A minibinder against a Cytophagales DUF5615 protein

The target is a DUF5615 domain-containing protein from Cytophagales, or possibly one domain of it. The site consists of a strand rich in basic residues and a nearby loop.

Target sequence: MTFLADENFPVTAFRLLLESGFDIKHIAFDMPSITDVDVTELAIKENRIILTFDGDYGTLIFKFGYRPLGVVYFRLQNITAAEPAYIVRNLMKEGYELVNMHTVVENDKIRQRRIQ

Starting design: MKPRRRFRLVAGTLPASDPSAVRELTRQAEALVAEVARRLNAEVLSAEVEWRKDDKGRLLATVNIEVQ

The two are predicted to dock like this:
């Protein structure tokens, strides 16, 4: 399972996932102006699950028909820069399906909708 | 065009410590969505599973369904 972290995903969390052996890329610094559409098209091309703090990917998927491998949208408050890495690891450990899913992580719940 | 209908239904609950809980509750949520669509003779526009852990260590799966 492979991941693409968008520009707002904390670098600390990216490094922790990379050190844990995840196949993960982060939007390169030389792509600072790419749009959510561009990120989505790259994720489709490379067959990667998007990790993001941006809520706009749901619209791209459910209204405009983009079909990335999956999305994990962190809709969280009062968290450390490392916590998104621990959350990804726990989703995997607890058996949540991330492939073909738009997953929203909130402080007290997880919401999942199948990408179709 | 038919009117849209929305439902919020509990699919089930299992101990969060059960390693199969997410898989089994996913199966139950999917079965519930299919049953609602069949009984209403309706097309599913969206189905969302909401996962919560309660203070007793249970994993609760709730489904939010929209049909037309």
């Amino acid at each position: 399972m492979t991941f693409l972290a968008d520009e707002n995903f904390p670098v600390t969390a990216f490094r922790l996932l990379l050190e844990s052996g995840f196949d993960i890329k982060h939007i390169a610094f030389d792509m600072p102006s790419i749009t959510d559409v561009d990120v989505t098209e790259l994720a489709i091309k490379e067959n990667r699950i998007i990790l993001t703090f941006d809520g706009d990917y749901g619209t791209l998927i459910f209204k405009f028909g983009y079909r990335p491998l999956g999305v994990v949208y962190f809709r969280l408050q009062n968290i450390t820069a490392a916590e998104p890495a621990y959350i990804v690891r726990n989703l995997m450990k607890e058996g949540y399906e991330l492939v073909n899913m738009h997953t929203v992580v909130e402080n007290d719940k997880i919401r999942q909708r199948r990408i179709q | 065009m038919k009117p849209r209908r929305r439902f919020r239904l509990v699919a089930g609950t299992l101990p969060a410590s059960d390693p199969s809980a997410v898989r089994e509750l996913t199966r139950q949520a999917e079965a519930l969505v299919a049953e609602v669509a069949r009984r209403l003779n309706a097309e599913v526009l969206s189905a969302e599973v909401e996962w919560r852990k309660d203070d007793k260590g249970r994993l609760l799966a709730t489904v939010n369904i929209e049909v037309q």

The binder has 68 residues, so all higher residue numbers below belong to the target. Its second strand pairs with target I110 and Q112 through backbone hydrogen bonds, and its helix rests against G95 and Y96. All structures and effects on binding are computed predictions rather than measurements. Each round mutates the best design so far, called the template.

Round 1 is E50N/K53Y/L59M. Binder E50 lies against target K109 and R111, forming a salt bridge with the lysine; K53 pairs with E94, and L59 grazes Y96. In the prediction, these mutations appear to compromise binding severely. No reliable complex emerges, so the cause is uncertain, though losing an acid beside basic residues is a plausible one.

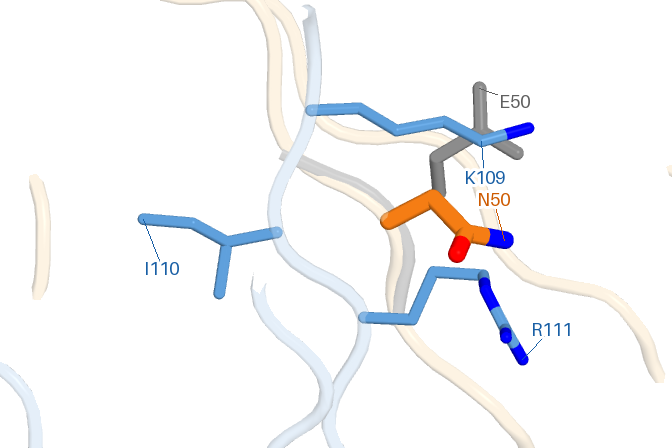
E50N overlaid on the template's pose, with the old side chain gray, the new one orange and target K109, I110 and R111 blue. Here and below, any dashes link polar atoms that lie close in one sampled model; some don't hold up in repeat predictions, and the text doesn't count them.

Round 2 is V22E/E30I, in the helix. V22 rests on target G95 and Y96, and E30 forms a salt bridge with R114. If these mutations are made, the binder is expected to bind far worse. It cannot be placed with confidence. Putting a charge into a packing contact and removing a charge pair could both contribute.

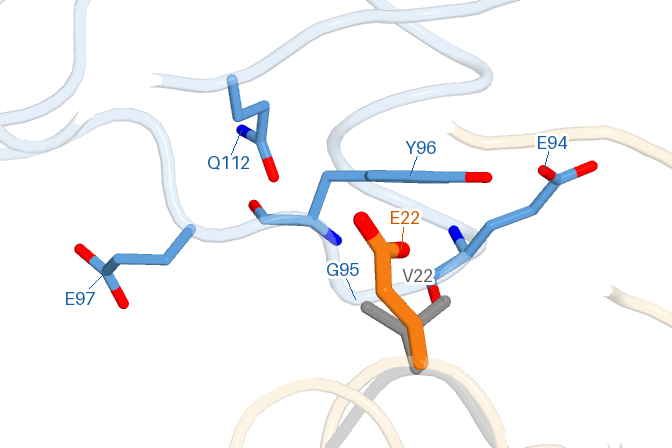
V22E overlaid on the template's pose, near target G95 and Y96.

Round 3 tries S46Y/R52S/K53R. S46 brushes target R113, R52 pairs with D108 while lying against the like-charged K109, and K53 pairs with E94. From what the model says, the set likely has little effect on binding. Y46 leans on R113, S52 hardly reaches D108 or K109, and R53 keeps no stable contact. Both salt bridges seem dispensable, unless the new packing or reduced repulsion offsets their loss.

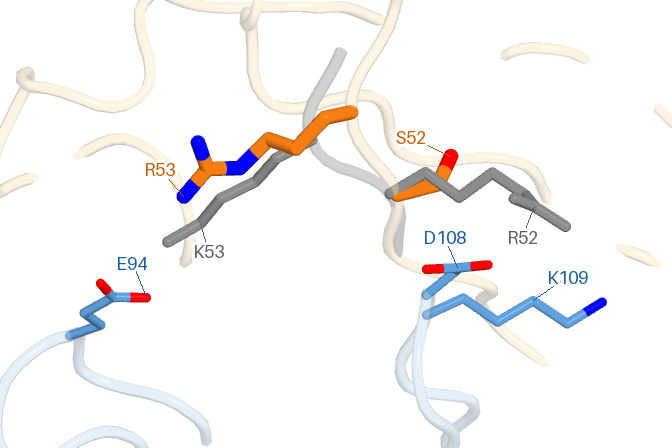
R52S and K53R with target E94, D108 and K109.

Round 4 is V22I/E30R/E50L. V22 contacts target G95 and Y96, E30 pairs with R114, and E50 sits against K109 and R111. With these mutations, the predicted interaction is undermined. I22 keeps the loop contacts, R30 pairs with E97 but lies near the positive R114, and L50 retains only R111. A poorer charge match is the likely cost.

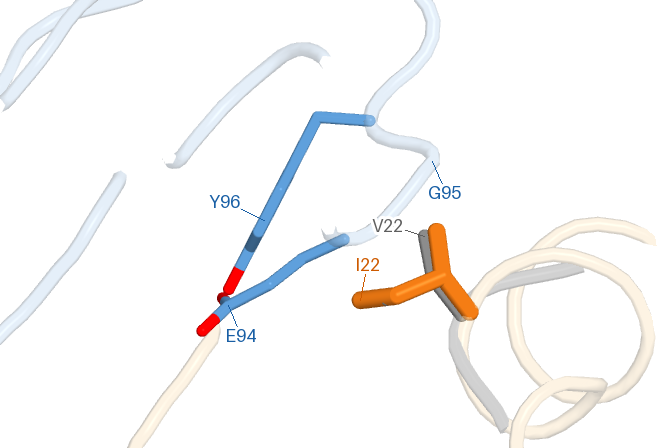
V22I with target E94, G95 and Y96.

Round 5 makes R39E/W51F/I65V. R39 and I65 have no lasting target contact. W51 nestles against Y96, I110 and Q112, hydrogen bonding to Q112 and, through its backbone, to I110. As modelled, the change appears to be neutral. F51 keeps Y96 and the backbone bond but loses the rest, while binder E48 gains contact with R113. An aromatic ring against Y96 may be the main requirement here.

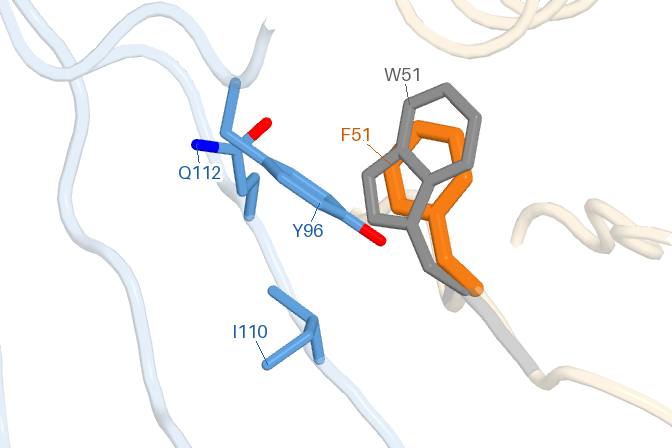
W51F with target Y96, I110 and Q112.

Round 6 is E48R/V49K. E48 lies against target R111 in a salt bridge, and V49 shares backbone hydrogen bonding with Q112. With this pair in place, the binder is predicted to bind much worse. No dependable pose is found, probably because the added positive charges face an already basic strand.

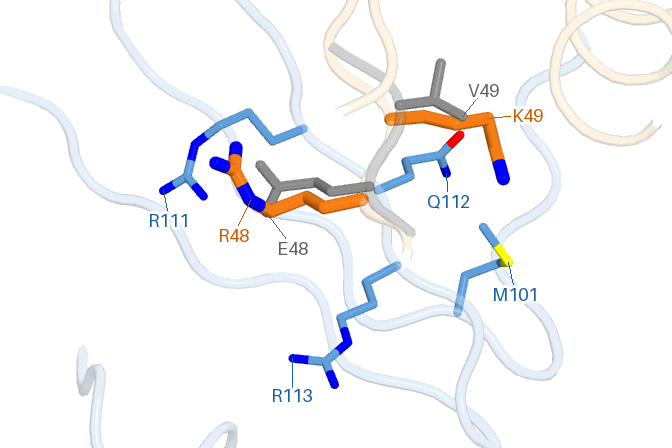
E48R and V49K overlaid on the template's pose, near target M101, R111, Q112 and R113.

Round 7 tries S20R/V22A. S20 has no regular partner on the target, while V22 sits on G95 and Y96. According to the model, the pair likely diminishes binding. R20 finds no partner either, and A22 keeps Y96 but loses G95. Alanine may be too small to fill this spot, although its effect is not isolated.

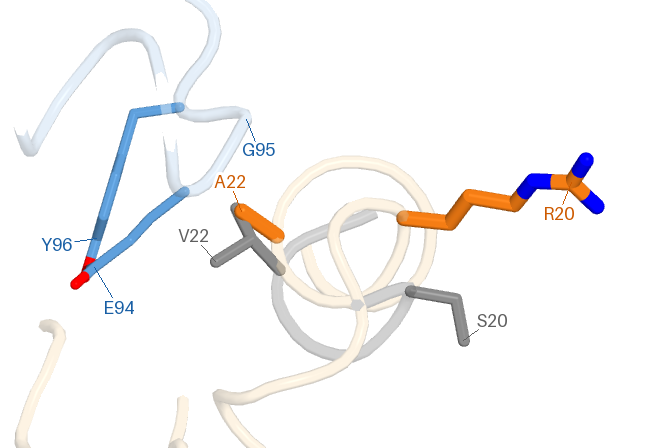
V22A and S20R with target E94, G95 and Y96.

Round 8 is E30S/E48K/E50D, altering the glutamates that pair with target R114, R111 and K109, respectively. Due to these mutations, the modelled interaction is badly undermined. The binder has no trustworthy placement. Removing, reversing and shortening these acidic side chains together presumably spoils the match to the basic strand.

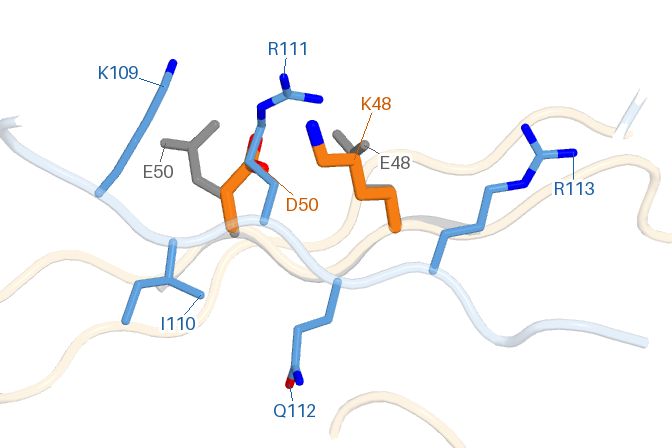
E50D and E48K overlaid on the template's pose, along target K109 to R113.

Round 9 makes E24A/A47V. E24 has no stable target contact, and A47 only skims Q112, R113 and R114. Per the prediction, the pair appears to boost binding, and it becomes the template. A24 and V47 add no contacts, so the interface does not explain the gain. Alanine suits helices and valine suits strands, which may steady the binder's fold. In this template, E50 still touches K109 and R111 but lacks its salt bridge.

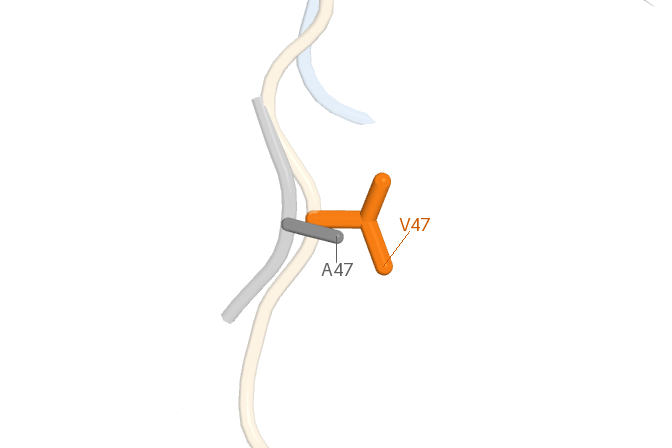
A47V, with no target residue close enough to draw.

Round 10 is E48D/V49Y/R52W. E48 pairs with target R111, V49 bonds to the Q112 backbone, and R52 contacts D108 and K109. If these mutations are made, weaker binding is expected. D48 switches to R113, Y49 keeps the backbone bond, and W52 touches only K109. Binder V47 gains a backbone bond to R114, while E50 comes off K109. The new contacts apparently fail to repay those lost.

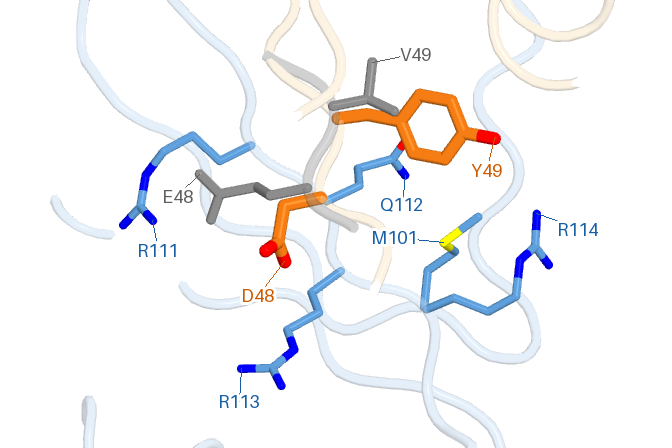
V49Y and E48D with target M101 and R111 to R114.

Round 11 tries V22Y/E48K/R52I. V22 lies on target G95 and Y96, E48 pairs with R111, and R52 meets D108 and K109. The model suggests that this set greatly diminishes binding. It gives no reliable pose to inspect, but tyrosine may crowd the loop and lysine may repel R111.

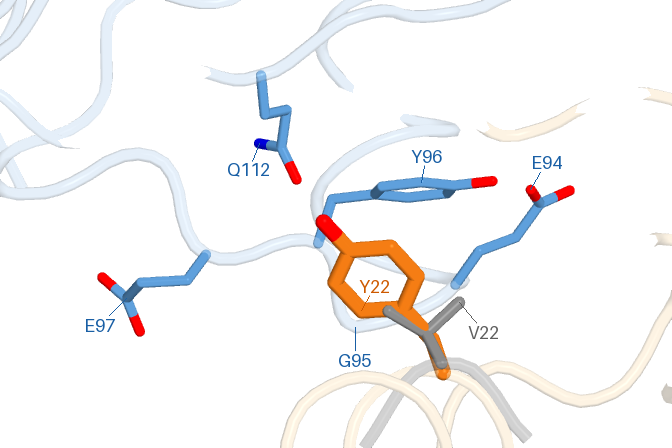
V22Y overlaid on the template's pose, near target G95, Y96 and Q112.

Round 12 is V49F/R52I/L59F. V49 bonds to the backbone of target Q112, R52 contacts D108 and K109, and L59 just reaches Y96. With these changes, the computed interaction is weakened. F49 adds packing against Q112, and F59 against E94 and Y96. I52 loses the D108 salt bridge, and E50 trades packing on K109 for a salt bridge. The contacts offer no clear explanation, since round 3 tolerates losing the D108 pairing.

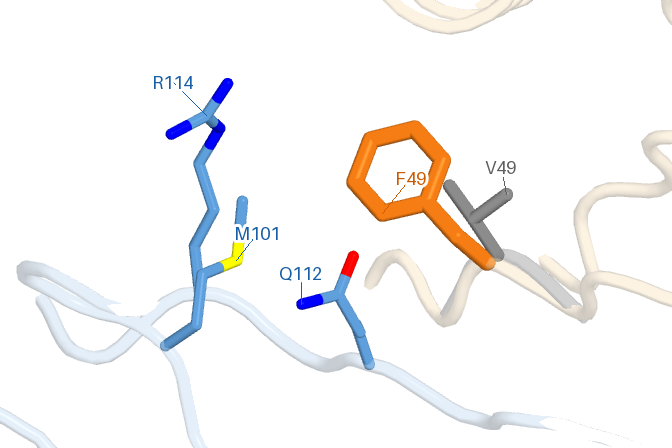
V49F with target M101, Q112 and R114.

Round 13 makes V47K/K53Y. V47 lightly touches target Q112, R113 and R114, and K53 pairs with E94. In the prediction, the pair appears to compromise binding heavily. No convincing complex forms. K47 may be repelled by the nearby arginines, though K53Y, also present in round 1, could share the blame.

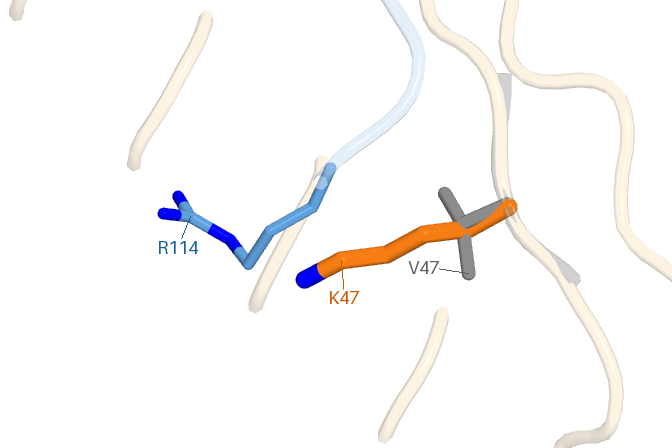
V47K overlaid on the template's pose, beside target R114.

Round 14 is E48Y/W51T. E48 forms a salt bridge with target R111, and W51 covers Y96, I110 and Q112. If both are replaced, the binder is predicted to bind far worse. Y48 lies against R111 and R113 without a charge pair, T51 keeps Y96 and the I110 backbone bond, and E50 regains its K109 salt bridge. The tolerated F51 has the same partners as T51, so the likely costs are the missing ring, the missing acid at 48, or both.

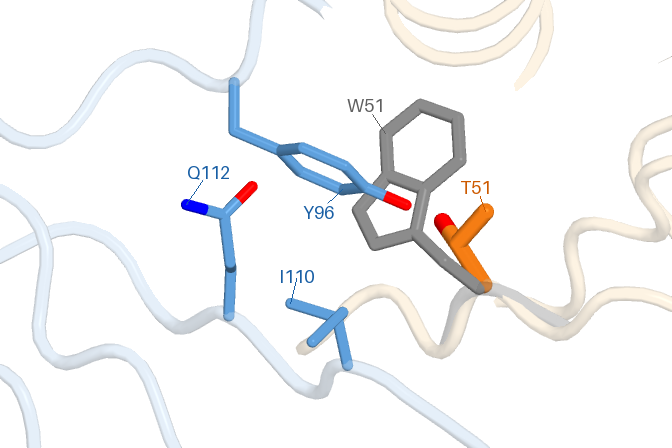
W51T with target Y96, I110 and Q112.

Round 15 tries V49T/E50D. V49 bonds to the backbone of target Q112, and E50 spans K109 and R111. From what the model says, these mutations likely reduce binding. T49 keeps the backbone bond, while D50 touches only R111. Aspartate may be too short to reach both partners, and a more polar residue at 49 may also matter.

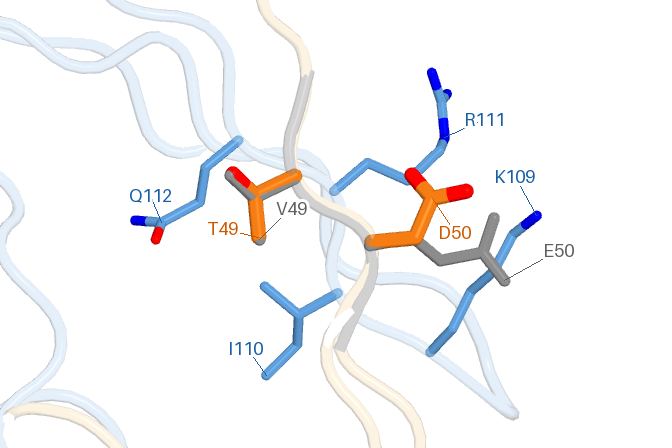
E50D and V49T with target K109 to Q112.

Round 16 is E30R/E50H/W51Y. E30 pairs with target R114, E50 rests on K109 and R111, and W51 contacts Y96, I110 and Q112. Due to these mutations, the predicted interaction is severely undermined. The pose is too uncertain to read. Since phenylalanine is tolerated at 51, the lost acids are the likelier cause, though the tyrosine hydroxyl cannot be ruled out.

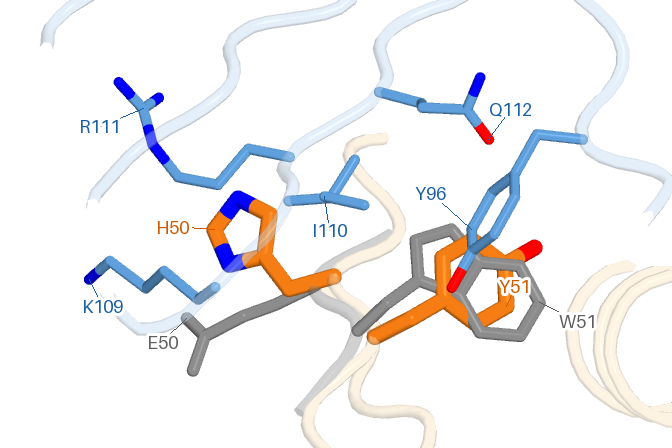
W51Y and E50H overlaid on the template's pose, near target Y96 and K109 to Q112.

Round 17 makes T26L/K56Q/L60E, in the helix, a loop and the third strand, respectively. None of the old residues contacts the target consistently. As modelled, the set appears to boost binding, and it is carried forward. L26 lightly touches E97, M101 and R114, while Q56 and E60 make no stable contact. Leucine may extend the nonpolar edge of the interface, but the contacts are faint and no single mutation can be credited.

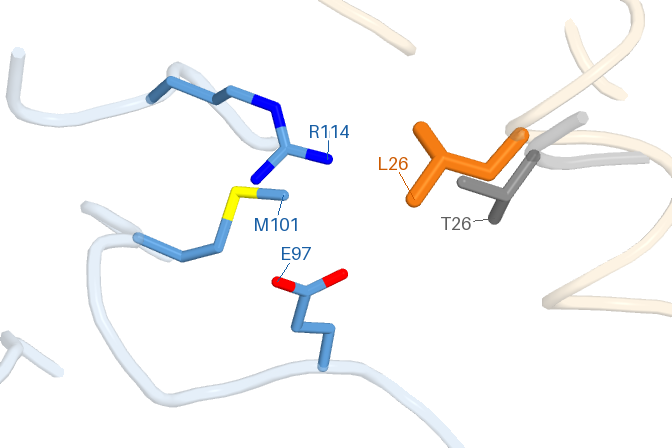
T26L with target E97, M101 and R114.

The best design overall combines rounds 9 and 17 as E24A/T26L/A47V/K56Q/L60E. It is predicted to bind far better than the start, with a confidently modelled interface.

Final design: MKPRRRFRLVAGTLPASDPSAVRALLRQAEALVAEVARRLNAEVLSVEVEWRKDDQGRLEATVNIEVQ

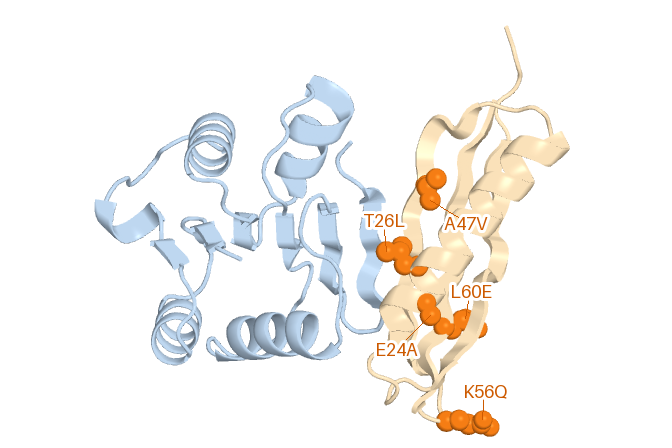
The final complex, with the target pale blue, the binder pale orange and side chains that differ from the start as orange spheres.

The predictions favor a binder strand whose positions 49 and 51 pair with the backbone of target Q112 and I110, with glutamates facing the basic residues: E30 toward R114, E48 toward R111, and E50 across K109 and R111. They also favor an aromatic ring at 51 against Y96, either tryptophan or phenylalanine, and valine at 22 and 49. The salt bridges of binder R52 and K53 seem less important. The gains come from sets of mutations outside the main contacts, including the modest nonpolar residues L26 and V47 at the rim.

The predictions disfavor positive charge at binder positions 30 and 47 to 49, shortened or neutralized interface glutamates, and threonine at 51. Smaller, larger or charged residues at 22, aromatic or polar ones at 49, and tyrosine at 53 also occur only in poorer designs. Every round changes several residues, so these preferences are inferred from combinations.